The target was a UBA domain-containing protein from Endopterygota.

Target sequence: MAATSSSVPKISNNVNATITNTQNILPSDKFSEADIREITALGFSREQVIFELRRFNGDKTQATAALFAKSLTF

Starting antibody Fv, numbered sequentially along each chain: VH: QVQLQQSGSELVRPGASVKLSCKASGYSSATDGIHWVKQRPGQGLEWIGTINFKFGSTYYDEKFKNKATLTVDTSSSTAFMQLSSLTSEDSAVYFCTRKVYLKGVGLTKRYWGQGTLVTVSA VL: QAVVTQESALTTSPGETVTLTCRSSTGAITDPDKVNWVQEKPDHFFTGLIGDNNNREPGVPARFSGSLIGHKAALTITGAQTEDESVYFCALRFGLDVVFGGGTKLTVL

The two are predicted to dock like this:
């Protein structure tokens, strides 16, 4: 409803505020509990799965690919 | 108690193959990768590649794609590296290493095996 | 492929602060998540020191810290001790590839 305009550049110094909530689905999320379960069934933790699904806007294929790539990281 | 126990030293002839083992104790997770590293005498470290311990997916440094083959046996919690077509350049100590997330501490710790000496001698 | 360069040797004294550096041939190191530091003690005894994001690993003394300084990764030992005499390797990630530096032999006299 309300449109706001700011003349100050948007610089976020609180980059960790949204990262810490990887236990619960948020209203803005584009995925479901079923999407989470499909990926956790592969052996990934709920926290990891929510993080990647959120990062890829609910795209299960991209989230799953990222999880597999991270499993090989030194 | 997290440990990586590697197999004993190997003395082999040029052209042969050898299979090294790395037994992991502790948890297996989807993010649990075993990495292999080569150290030649008086030289630094070379990363060989990695294998996901649960799924067996692999990724190799280009120099080792035709030299090393990584496998796992999840039932024995053991990772393997086979080295083929051995030459004197393959004489080195080989290490396995992994990261483990320590829930009680909330931090990650890297563990290294004790190394396996491979000597290729005519 | 990338070459990762470290000082070959450094000498310090007990109680002194020493900084070891790690440089990439591909350019500035700007992501601390790509940097790891590993200690080698005699007879091939390797231990992790600093993990991703310059995190000191559990059990590593507080005198060890990781940072990014002047386009390089740095390992600083604040108040070096005689038991810190070791070889120190940095490892840089390039995607899934890992490149080790040549190692720095630290002598504490």
């Amino acid at each position: 409803m309300a449109a706001t305009s700011s003349s100050v550049p948007k610089i976020s110094n609180n980059v960790n505020a949204t990262i810490t909530n990887t236990q619960n689905i948020l209203p803005s999320d584009k995925f479901s509990e079923a999407d989470i379960r499909e990926i956790t069934a592969l052996g990934f933790s709920r926290e990891q799965v929510i993080f990647e699904l959120r990062r890829f806007n609910g795209d299960k294929t991209q989230a799953t690919a990222a999880l597999f790539a991270k499993s090989l990281t030194f | 108690q997290v440990q990586l126990q590697q197999s004993g030293s190997e003395l082999v002839r040029p052209g042969a193959s050898v299979k090294l083992s790395c037994k992991a104790s502790g948890y297996s997770s989807a993010t649990d990768g075993i990495h292999w590293v080569k150290q030649r005498p008086g030289q630094g470290l070379e990363w060989i590649g990695t294998i996901n311990f649960k799924f067996g997916s692999t990724y190799y440094d280009e120099k080792f794609k035709n030299k090393a083959t990584l496998t796992v046996d999840t039932s024995s919690s053991t990772a393997f590296m086979q080295l083929s077509s051995l030459t004197s350049e393959d004489s080195a100590v080989y290490f396995c290493t992994r990261k483990v997330y320590l829930k009680g501490v909330g931090l990650t710790k890297r563990y290294w095996g004790q190394g396996t000496l491979v000597t290729v001698s005519a | 492929q990338a070459v990762v360069t470290q000082e070959s040797a450094l000498t310090t004294s007990p109680g002194e602060t020493v900084t070891l550096t790690c440089r990439s041939s591909t350019g500035a190191i700007t992501d601390p998540d790509k940097v790891n530091w590993v200690q080698e003690k005699p007879d091939h005894f390797f231990t992790g020191l600093i993990g991703d994001n310059n995190n000191r690993e559990p059990g590593v003394p507080a005198r060890f810290s990781g940072s990014l300084i002047g386009h390089k990764a740095a390992l600083t030992i604040t108040g070096a001790q005689t038991e810190d005499e070791s070889v120190y390797f940095c490892a840089l990630r390039f995607g899934l590839d890992v490149v080790f530096g040549g190692g720095t032999k630290l002598t504490v006299l």

All structures and binding effects described here were computed, not measured.

## Candidate 1: VL 52

Mutating VL aspartate 52 to tyrosine was predicted to leave binding about the same. The aspartate had only grazed target Phe74, whereas the tyrosine lay against it and hydrogen-bonded to its backbone. VL Arg93 lost its bond to that backbone, possibly offsetting the gain. The starting design remained the parent.

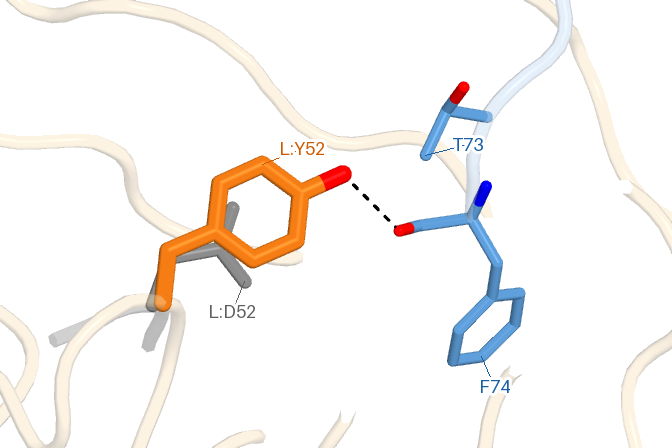
VL aspartate 52 (gray, old) to tyrosine (orange, new), with target Thr73 and Phe74 (blue). Dashes in these pictures mark polar contacts in a single prediction; the text follows the consensus of the predictions, so the two can differ.

## Candidate 2: VH 32 and 104

Changing VH aspartate 32 to phenylalanine and VH glycine 104 to proline was expected neither to help nor to hurt. Position 32 stayed at the margin of target Ser71. Unlike the glycine, the proline engaged the target, touching Glu47 and Phe51 and forming a backbone hydrogen bond to Lys70. These contacts brought no net benefit, and neither mutation was kept.

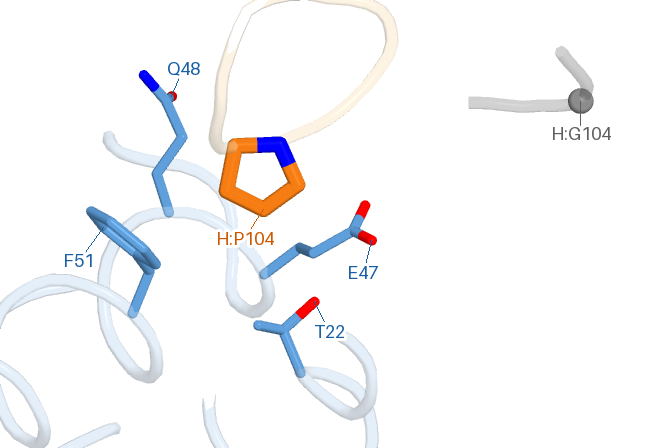
VH glycine 104 to proline near target Glu47 and Phe51, with the parent overlaid on the new pose.

## Candidate 3: VH 54 and VL 96

VH lysine 54 to leucine, with VL leucine 96 to isoleucine, was predicted to be harmless. VH Leu54 sat more snugly against target Gly43 than the lysine had, and VL Ile96 preserved the hydrophobic contact with target Leu72. The parent was retained.

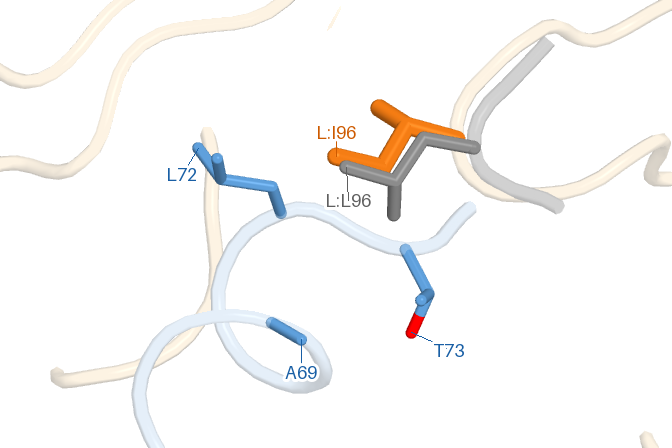
VL leucine 96 to isoleucine beside target Ala69, Leu72 and Thr73.

## Candidate 4: VH 50, 55 and 110

Together, VH threonine 50 to leucine, phenylalanine 55 to serine and arginine 110 to tryptophan were predicted to destabilize the complex severely. No reliable binding arrangement emerged. In the parent, VH Phe55 covered target Leu42, Phe44 and Phe68, a greasy patch poorly suited to serine. Added bulk near target Leu72 and Phe74, from positions 50 and 110 respectively, may also have contributed. The set was discarded.

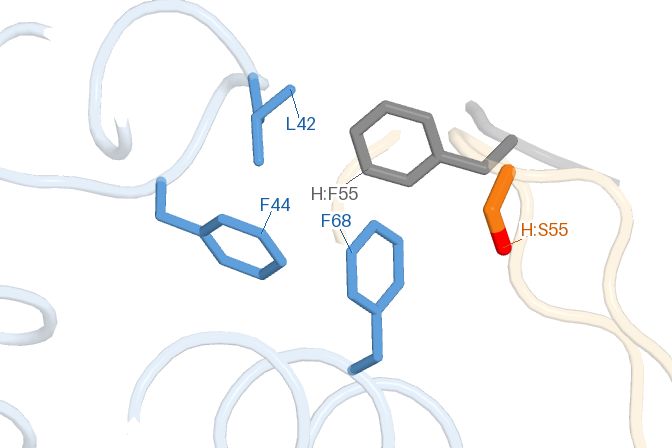
VH phenylalanine 55 to serine, overlaid on the parent's pose, with target Leu42, Phe44 and Phe68.

## Candidate 5: VH 104

On its own, VH glycine 104 to proline was predicted to stabilize the complex. The proline merely brushed target Glu47, but the binder shifted: VH Val105 met target Glu47 and Phe51, VH His35 reached target Thr73, and VH Phe55 left target Leu42. Proline restricts the backbone and may have favored a useful shape of CDR-H3. This candidate became the parent.

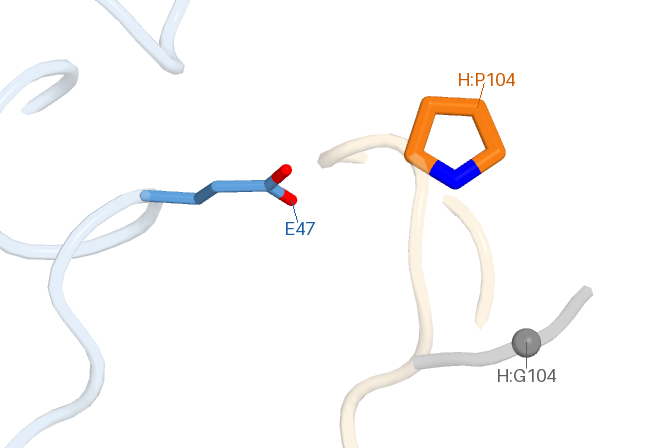
VH glycine 104 to proline near target Glu47, with the parent overlaid on the new pose.

## Candidate 6: VH 33 and VL 53

Combining VH glycine 33 to alanine with VL asparagine 53 to glycine gave what was expected to be a stronger binder. Position 33, in CDR-H1, traded a backbone hydrogen bond with target Ser71 for light contact with Ser71 and Leu72. VL 53 made no lasting contact in either form. As the binder repositioned, VH Phe55 gained contact with target Phe44, and VH Tyr101 with target Gln48. The effect thus appeared indirect and could not be assigned to either mutation. Both were carried forward.

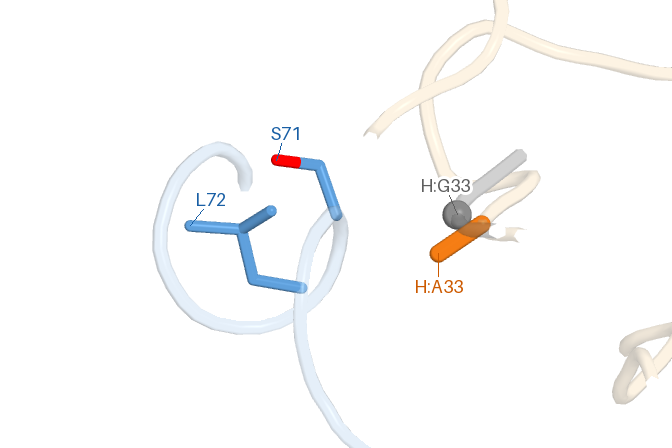
VH glycine 33 to alanine beside target Ser71 and Leu72.

## Candidate 7: VH 32, 54 and 103

VH aspartate 32 to phenylalanine, lysine 54 to tyrosine and lysine 103 to isoleucine were jointly predicted to be helpful. The pose moved again. VH Ile103 gave up the lysine's salt bridge with target Glu47 but nestled among Thr22, Glu47, Gln48 and Phe51, suggesting that nonpolar coverage suited this site better than an ion pair. VH Tyr54 rested on target Gly43, while VH Phe32 only skimmed target Ser71 and Leu72. Their separate contributions were unresolved, and all three entered the parent.

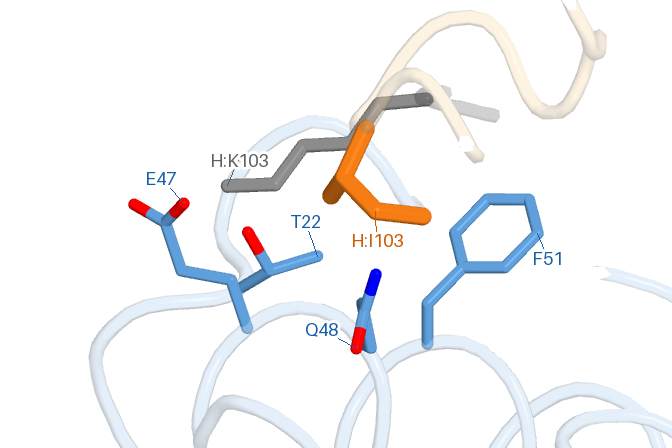
VH lysine 103 to isoleucine among target Thr22, Glu47, Gln48 and Phe51, with the parent overlaid on the new pose.

## Candidate 8: VH 35 and 110

Mutating VH histidine 35 to isoleucine and arginine 110 to methionine was expected to hurt. Both new side chains still touched target Phe74. However, isoleucine could not reproduce the histidine's hydrogen bonds to the backbone of target Leu72 and Phe74, and VH Lys99 lost a bond to target Thr73. These polar losses may have contributed, although the mutations were not separated. Neither was kept.

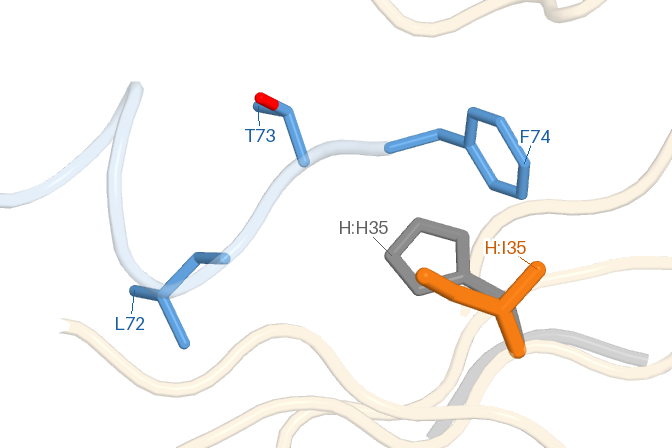
VH histidine 35 to isoleucine beside target Leu72, Thr73 and Phe74.

## Candidate 9: VH 106, 108 and 110

With VH glycine 106 to threonine, threonine 108 to alanine and arginine 110 to glycine, the Fv was expected to be a much weaker binder. VH Thr106 settled against target Phe51, but the shortened residues at 108 and 110 lost target Lys70 and Phe74, respectively. The binder also shifted, breaking the backbone bond between VH Thr31 and target Gly43. Stripping side chains from this part of CDR-H3 probably cost more than was gained, and the parent stood.

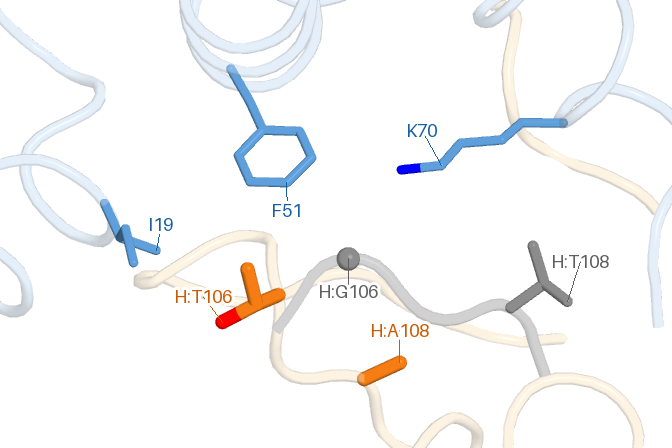
VH glycine 106 to threonine and threonine 108 to alanine, with target Ile19, Phe51 and Lys70.

## Candidate 10: VH 30, 33 and 103

VH alanine 30 to leucine, alanine 33 to glycine and isoleucine 103 to lysine were predicted to be very harmful in combination. In an altered pose, VH Leu30 lost the alanine's contact with target Ser45, and VH Gly33 exchanged contact with target Leu72 for a backbone bond to Ser71. VH Lys103 recovered its salt bridge with target Glu47 but left Thr22, Gln48 and Phe51, consistent with a nonpolar preference there. The set was rejected.

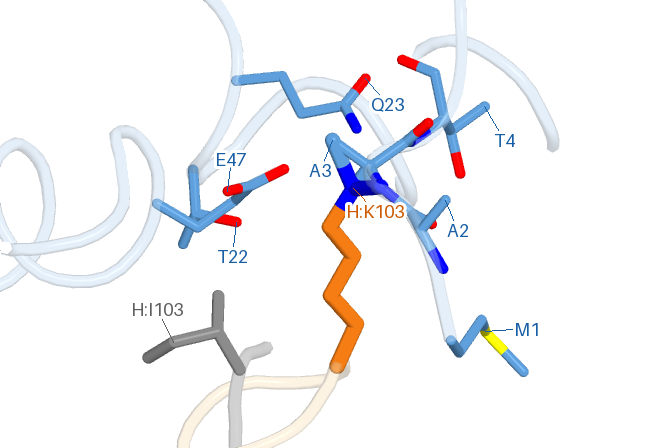
VH isoleucine 103 to lysine, with target residues including Thr22, Gln23 and Glu47.

## Candidate 11: VH 32, 103 and 105

Changing VH phenylalanine 32 to tryptophan, isoleucine 103 to arginine and valine 105 to serine was expected to hurt greatly. The complex could not be modelled with confidence. Of the replaced residues, only VH Ile103 had made extensive contact, so placing a long, charged side chain there was a plausible but unisolated cause. The parent was unchanged.

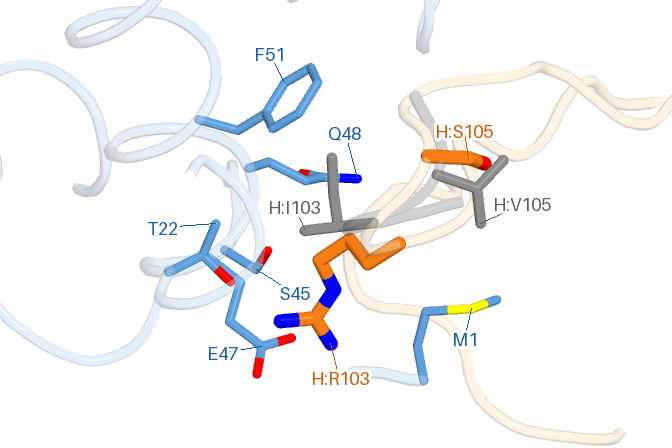
VH isoleucine 103 to arginine and valine 105 to serine, overlaid on the parent's pose, near target Thr22, Glu47, Gln48 and Phe51.

## Candidate 12: VL 52

In the current parent, VL aspartate 52 to tyrosine was predicted to be neutral. The aspartate had lain at the edge of target Ala69 and Phe74, whereas the ring leaned on Ala69 and Lys70. Losses elsewhere may have balanced this, including the contact of VH Tyr101 with target Phe51 and hydrogen bonds from VH Lys99 and VL Arg93. The mutation was not adopted.

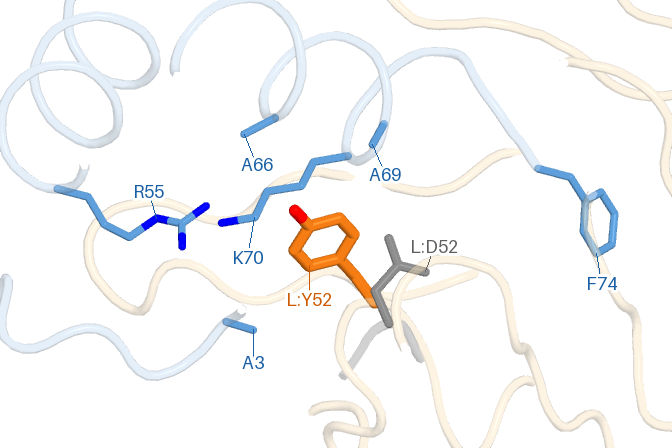
VL aspartate 52 to tyrosine near target Ala69, Lys70 and Phe74.

## Candidate 13: VH 105 and VL 52

Pairing VH valine 105 to threonine with VL aspartate 52 to tyrosine was predicted to stabilize the complex. The threonine lightly touched target Phe51, where the valine had made no persistent contact. VL Tyr52 again met target Ala69 and Lys70 but now also hydrogen-bonded to Arg55, and the VH Tyr101 backbone bonded to target Gln48. Since the tyrosine alone had been neutral, the threonine apparently tipped the balance, perhaps by adjusting CDR-H3, though it was never tested alone. Both mutations were kept.

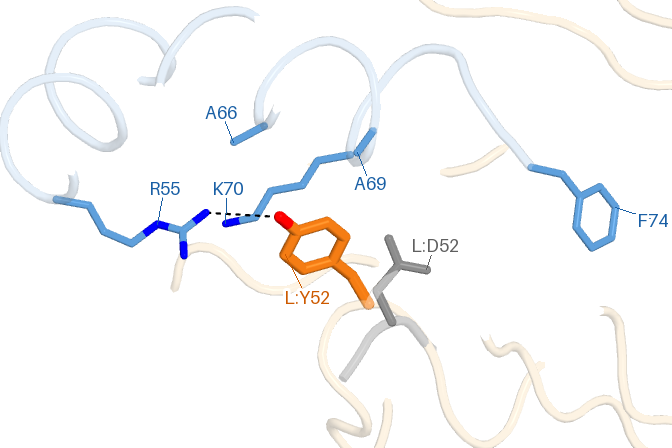
VL aspartate 52 to tyrosine with target Arg55, Ala69 and Lys70.

## Candidate 14: VH 110

VH arginine 110 to tyrosine was predicted to be harmless. Both side chains lay against target Phe74, so a positive charge seemed unnecessary. VH His35 lost its bonds to the backbone of target Leu72 and Phe74, while VL Arg93 regained one to Phe74, perhaps in compensation. The parent was retained.

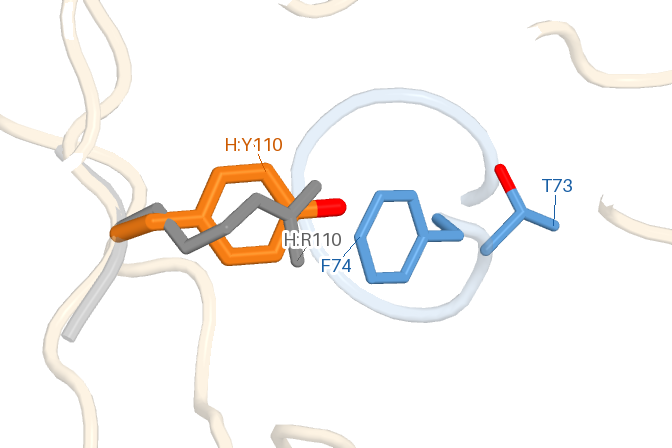
VH arginine 110 to tyrosine beside target Thr73 and Phe74.

## Candidate 15: VH 99

The single mutation of VH lysine 99 to serine was predicted to destabilize the complex profoundly. It yielded no dependable bound structure. The lysine had hydrogen-bonded to the backbone of target Ala69, Thr73 and Phe74 while lying against Lys70 and Phe74. Serine was presumably too short to bridge these groups, and it was rejected.

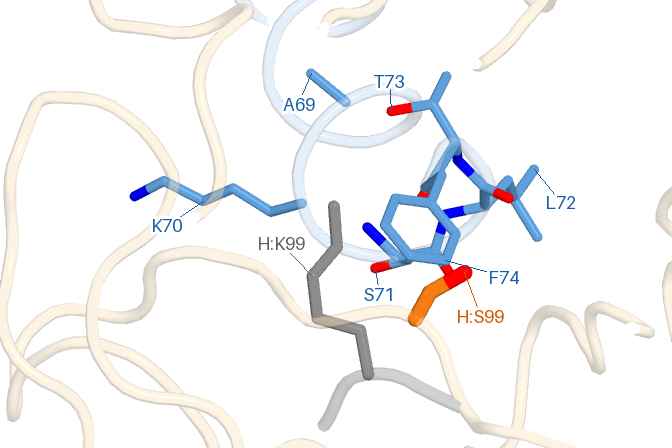
VH lysine 99 to serine, overlaid on the parent's pose, with target Ala69 through Phe74.

## Overall design and target preferences

Candidate 13 was the best design, with a confidently modelled interface and far stronger predicted binding than the start. It carried VH Phe32, Ala33, Tyr54, Ile103, Pro104 and Thr105, and VL Tyr52 and Gly53.

Final sequence: VH: QVQLQQSGSELVRPGASVKLSCKASGYSSATFAIHWVKQRPGQGLEWIGTINFYFGSTYYDEKFKNKATLTVDTSSSTAFMQLSSLTSEDSAVYFCTRKVYLIPTGLTKRYWGQGTLVTVSA VL: QAVVTQESALTTSPGETVTLTCRSSTGAITDPDKVNWVQEKPDHFFTGLIGYGNNREPGVPARFSGSLIGHKAALTITGAQTEDESVYFCALRFGLDVVFGGGTKLTVL

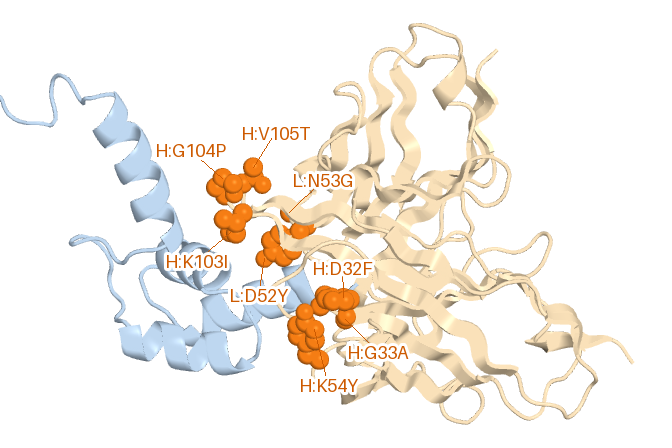
The final complex, with the target pale blue, the binder pale orange and side chains differing from the start as orange spheres.

The predictions favored a grip on the C-terminal end of the target sequence. VH Lys99, a long hydrogen-bond donor, anchored its backbone with support from VH His35. Target Phe74 was enclosed by VL Ala91, Val98 and Phe100 and by a large side chain at VH 110, either arginine or tyrosine.

Elsewhere, the favored designs placed a branched hydrophobic residue at VH 103 against target Glu47, Gln48 and Phe51, followed by proline at 104. They kept the aromatic VH Phe55 by target Leu42 and VH Tyr101 by target Gln48 and Glu52, and paired VL Tyr52 with VH Thr105. The clearest change to avoid was serine at VH 99. Evidence from combined mutations also argued against a positive charge at VH 103, a nonpolar residue at VH 35, and small side chains at VH 55, 108 and 110.